Mutating a nanobody against a ZZ-type domain-containing protein from Xanthomonadaceae

The target, a ZZ-type domain-containing protein (possibly one domain of it): MRHAQVPVFPCDICGTRCKAGAGVHGFQRIPGYDLIVCRNCFQTNHDGWAPMHEEAFENHLALKDIRLPARNAQGWYPREP

The starting nanobody, numbered sequentially like the target: QVKLEESGGGSVQAGGSLRLSCAASGHTFSNYVMGWFRQVPGKEREGVARILTTTGRTWYADSVRDRFTISQDNAKNTVYLQMNSLKLEDTAIYYCTLKNLSGYRYRSEDEVWGQGTQVTVSS

Here is the predicted structure of the unmutated complex.
Amino acid sequence: MRHAQVPVFPCDICGTRCKAGAGVHGFQRIPGYDLIVCRNCFQTNHDGWAPMHEEAFENHLALKDIRLPARNAQGWYPREP
Amino acid sequence: QVKLEESGGGSVQAGGSLRLSCAASGHTFSNYVMGWFRQVPGKEREGVARILTTTGRTWYADSVRDRFTISQDNAKNTVYLQMNSLKLEDTAIYYCTLKNLSGYRYRSEDEVWGQGTQVTVSS
């Protein structure tokens, strides 16, 4: 029996390979930023995008032609718009 | 101060190919996004393809994916749009754009636009 092929794509923030199917190695979408991120990036950045991810976030939004949001009270870009 | 010099437009039959070029001159940047928008008269502009110059990461509109390829020559500050399998619907004015990412305030206001080049696809 041949296994179905699951599309794999890099996390928009960290580059980690994500599988499109269900499972623990799935992904999270953030539609307002047109972001697809691994579960680790989604969970660890719940208070906003940490400084180490700021360049990747900014580059992604520029590539997608999406306006940067205002920074939150901690000085970070919000995880969601 | 940055200027964009566009070339490569023209007329072609459906199914044909064209290659657009856009060279940036003036103050150079270490981190920018270059690409194309297109506009059919009377309609809103739409993004076509973009490339992030530091990583080579690309974006394509769904309508052109797998037919158009954006690439860069960083030594010349130039990007290219290879347009294959052209359709009547690709007829538009194509505008090269550059967005400077080196200063992260008011990014939409930092965008430089070329003069535009006509691409006409006929049957």

All structures and binding outcomes here are computed predictions, not laboratory measurements.

The first step, L52T + Y104R, is expected to reduce affinity sharply. In the starting design, the first incumbent, CDR2 residue L52 packs against N59 in a target helix, while CDR3 residue Y104 only grazes the target's E58 and Y77. The variant cannot be placed reliably on the target, so its contacts are unknown. Threonine may be too short and polar to replace leucine, but the two mutations cannot be judged separately.

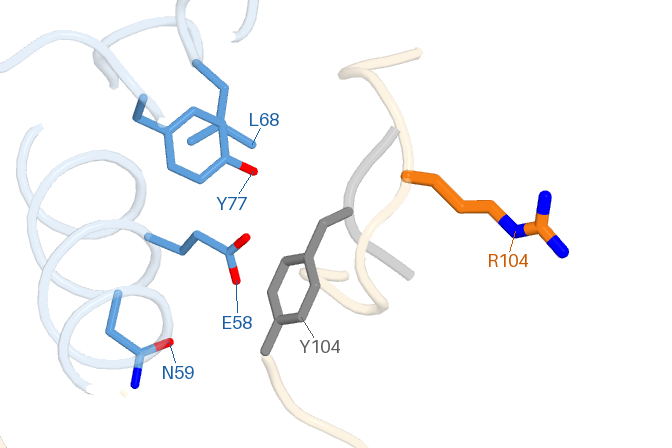
Y104R near target residues E58, N59, L68 and Y77, with the old side chain gray, the new one orange and the target blue. The close-ups each come from a single predicted structure, whose polar contacts are dashed; the text counts only contacts that most of the models share.

With R50K + L101D, predicted affinity falls steeply and no dependable pose emerges. The incumbent's R50, in CDR2, packs on target L63 and hydrogen-bonds to its backbone, and L101, in CDR3, rests against target N59 and A62. Lysine keeps the charge but lacks arginine's reach, while aspartate puts a charge where a nonpolar side chain sat. Either could be costly.

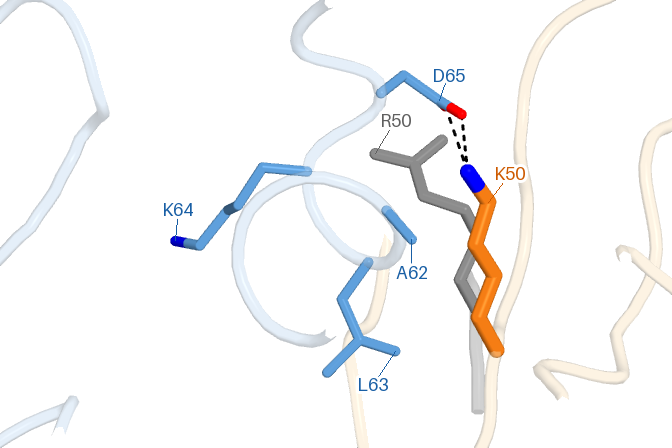
R50K beside target residues A62, L63, K64 and D65.

Next comes I51L + L52I, which lowers predicted affinity. In CDR2, I51 makes only glancing contact with target L63, and L52 lies against target N59. The variant's position is uncertain. Both mutations preserve size and hydrophobicity, which suggests that side-chain shape matters at one or both sites.

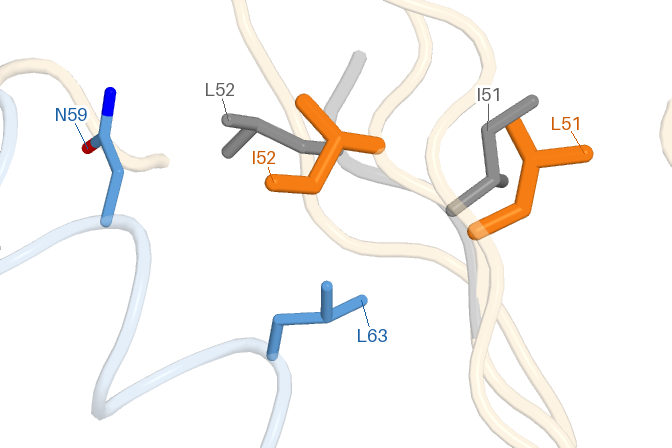
I51L + L52I with target residues N59 and L63.

R50P is expected to reduce affinity. Proline still packs on target L63 but cannot donate arginine's hydrogen bond to that residue's backbone. The nanobody's W59 now bonds to the L63 backbone, and its F37 gains packing on target D65. These additions apparently do not make up for the arginine.

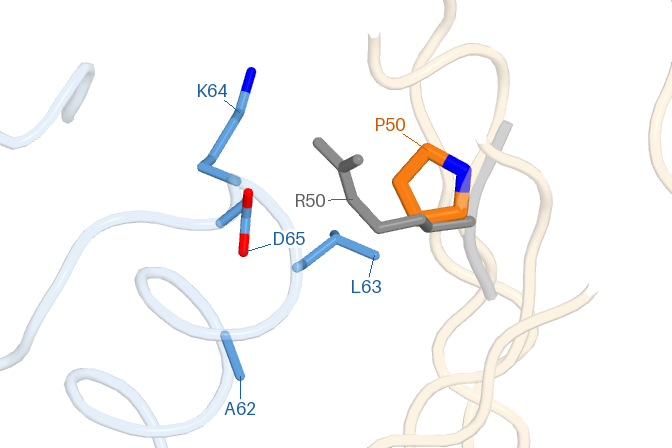
R50P beside target residues A62, L63, K64 and D65.

I51S leaves predicted affinity about the same, and the incumbent stays. Serine, like isoleucine, merely brushes target L63. Since a small polar residue serves about as well as a larger hydrophobic one, this side chain probably contributes little to the interface.

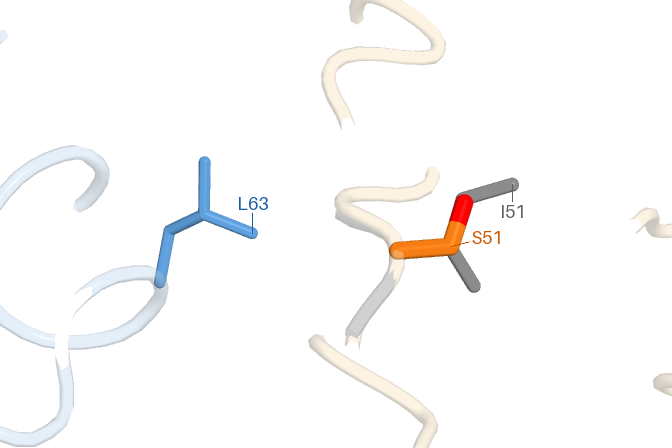
I51S near target residue L63.

Predicted affinity falls with L101F. The leucine fits against target N59 and A62, whereas the phenylalanine variant finds no reliable pose. Hydrophobicity alone seems insufficient, perhaps because a rigid ring is awkward so close to the helix.

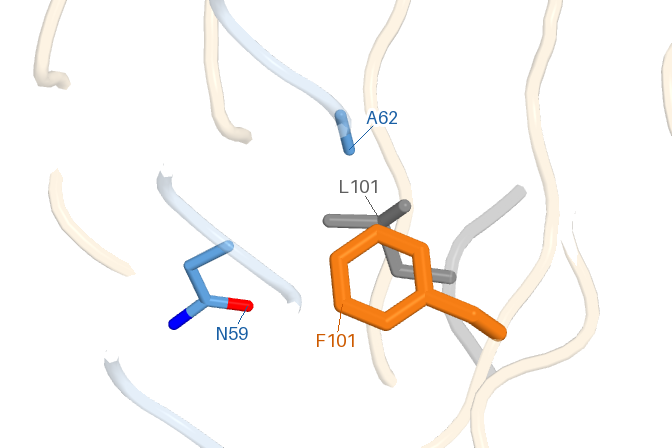
L101F with target residues N59 and A62.

L101F + R107T also lowers predicted affinity. Besides changing the leucine again, it replaces R107, a CDR3 residue that packs on target E58. The pose remains uncertain, so threonine offers no evident rescue, and its own effect is hard to read.

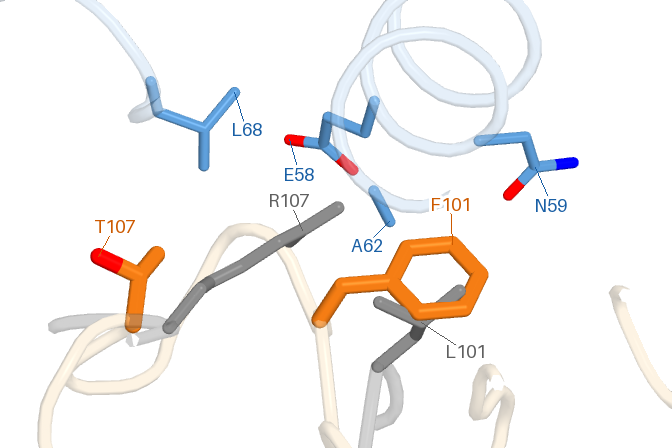
L101F + R107T among target residues E58, N59, A62 and L68.

For K99I, the prediction is a large loss of affinity. K99, in CDR3, forms a salt bridge with D65, in the target loop just beyond the helix. Isoleucine cannot pair with that carboxylate, and the variant has no trustworthy placement. As this is a single mutation, it is good evidence that the lysine matters, probably through its charge.

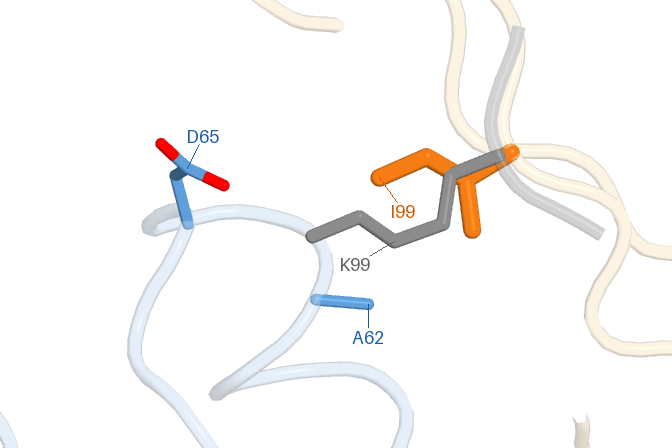
K99I with target residues A62 and D65.

V33Y + L52G sends predicted affinity far below the incumbent's. V33, in CDR1, packs on target A62, and L52 on target N59. Tyrosine may crowd the first contact, and glycine has no side chain to make the second. With no convincing pose and two mutations, the cause stays open.

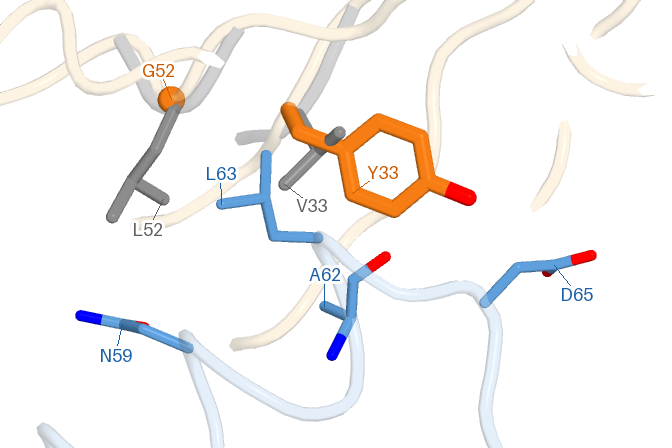
V33Y + L52G, laid onto the earlier design's pose, with target residues N59, A62, L63 and D65.

T54V makes no appreciable difference to predicted affinity and is not kept. Both side chains at this CDR2 position only skim target N59. Valine resembles threonine with a methyl in place of the hydroxyl, so that hydroxyl appears dispensable.

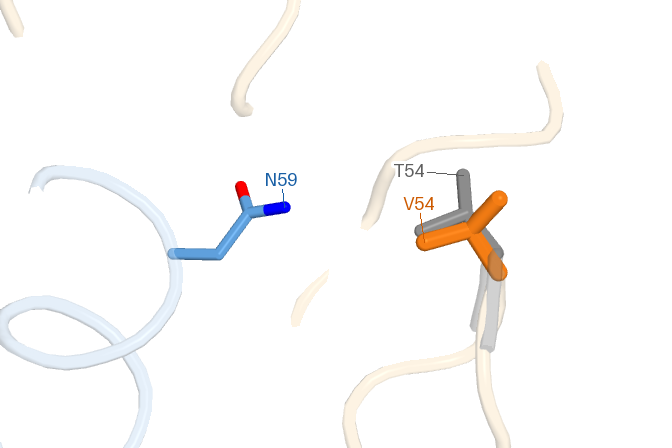
T54V near target residue N59.

L52M + Y106V is expected to reduce affinity greatly, and the variant's pose is unresolved. Flexible, unbranched methionine may not reproduce leucine's fit against target N59. Y106 has no consistent contact with the target, but it could help shape CDR3, so the loss cannot be assigned to methionine alone.

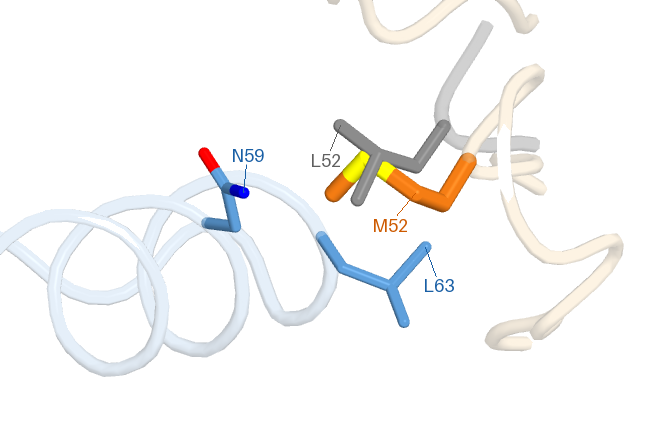
L52M with target residues N59 and L63.

On its own, L52I lowers predicted affinity. Isoleucine still packs on target N59 and also reaches L63, but the hydrogen bond from the nanobody's CDR1 residue N31 to target N59 disappears. Moving the branch nearer the backbone may disturb the fit around N59. An extra contact is worth little if it displaces a neighbor's.

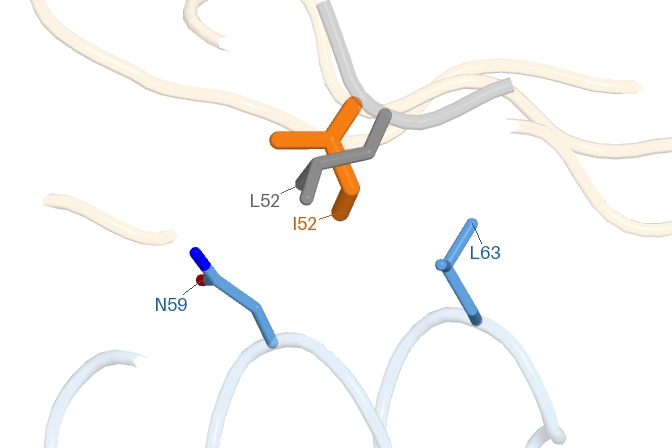
L52I with target residues N59 and L63.

E109W is expected to enhance affinity, and the variant becomes the incumbent. The glutamate, in CDR3, has no lasting contact with the target. Tryptophan packs on target L61 in the helix and L68 in the following loop, and the nanobody's V33 gains packing on target L63. A broad aromatic ring suits two leucines, and covering their nonpolar surface probably explains the gain.

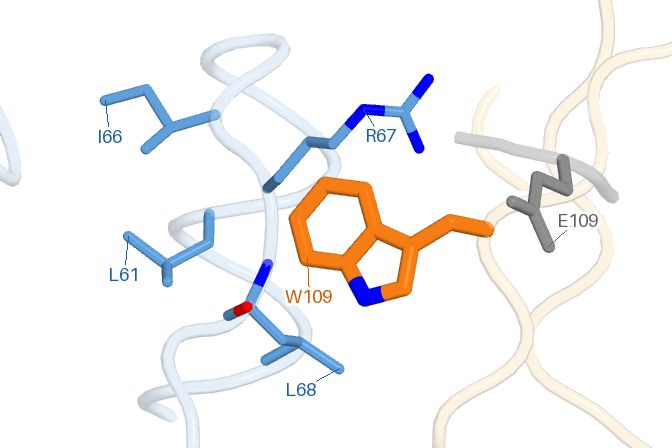
E109W with target residues L61, I66, R67 and L68, the old binder laid onto the new pose.

Adding L52Y to the new incumbent makes predicted affinity drop sharply. Leucine's packing on target N59 gives way to a variant that cannot be confidently positioned. Tyrosine may be too bulky here. Together with the isoleucine result, this points to a site that selects for leucine's particular shape.

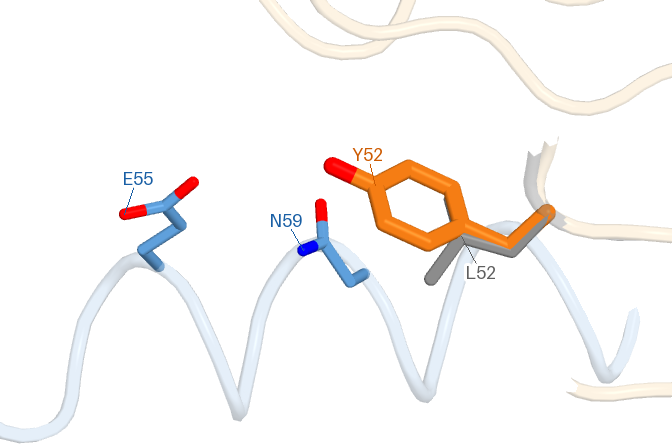
L52Y, laid onto the earlier design's pose, with target residues E55 and N59.

With T53I + Y104R, predicted affinity rises, and both mutations join E109W in the incumbent. CDR2 position 53 has no steady target contact before or after. Y104 has none in the preceding incumbent, and R104 only just reaches target E54. A positive charge near that acidic residue could help, but the contacts do not really explain the gain, and neither mutation can take the credit alone. Y104R also appeared in the first step, so that loss may have come from L52T, although the background differs.

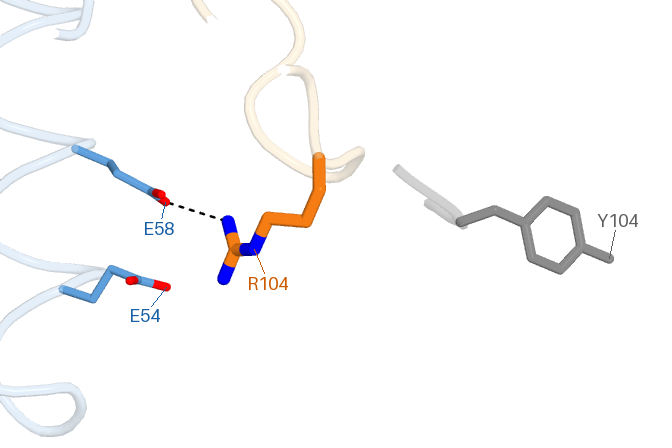
Y104R with target residues E54 and E58, the old binder laid onto the new pose.

E111D is expected to reduce affinity. Glutamate and aspartate at this CDR3 position both lie near the like-charged target D65, so shortening the side chain does not remove that repulsion. Meanwhile the nanobody's K99 loses a hydrogen bond to the backbone of target A62, and its R107 loses both a hydrogen bond to the backbone of target L68 and packing on P69. The glutamate may help hold CDR3 in shape.

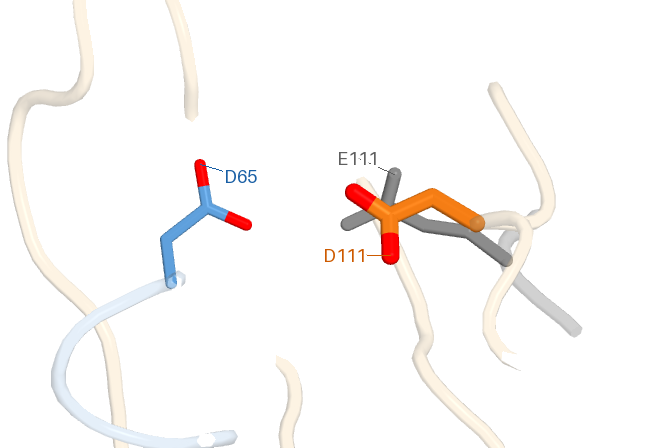
E111D near target residue D65.

The best design overall carries T53I + Y104R + E109W. Its predicted affinity is far above the starting design's, and its modelled interface is moderately confident.

Its sequence is: QVKLEESGGGSVQAGGSLRLSCAASGHTFSNYVMGWFRQVPGKEREGVARILITTGRTWYADSVRDRFTISQDNAKNTVYLQMNSLKLEDTAIYYCTLKNLSGRRYRSWDEVWGQGTQVTVSS

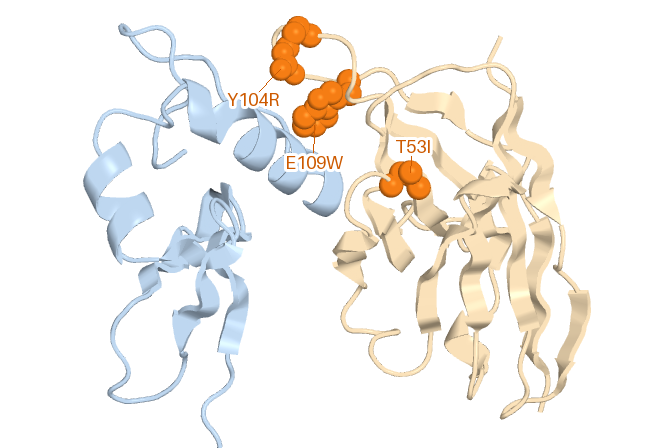
The final complex, with the target pale blue, the nanobody pale orange and the side chains that differ from the start as orange spheres.

The predictions favor a binder that covers the target helix from N59 to K64 and continues onto the loop from D65 to P69. Along the helix, they favor compact nonpolar side chains: the nanobody's L52 against target N59, L101 against N59 and A62, and V33 against A62 and L63. A large aromatic belongs at nanobody position 109, where tryptophan covers target L61, A62 and L68.

Around that packing, the predictions favor long, basic side chains. The nanobody's K99 pairs with target D65, R50 bonds to the backbone of L63 and K64, and R107 bonds to the backbone of L68. The model also has nanobody N31 bonding to target N59, R57 engaging D12 and H60, and W59 packing on L63 and K64, though no step mutates these three.

The changes to avoid, by these predictions, are replacing the nanobody's L52 even with isoleucine, putting an aromatic ring at 52 or 101, giving up R50 or K99, and shortening E111. Positions 51 and 54 look more tolerant, with no predicted gain from the single mutations tried. Within the existing contacts the original side chains are preferred, and the clearest predicted gain comes from reaching the target's neighboring nonpolar surface.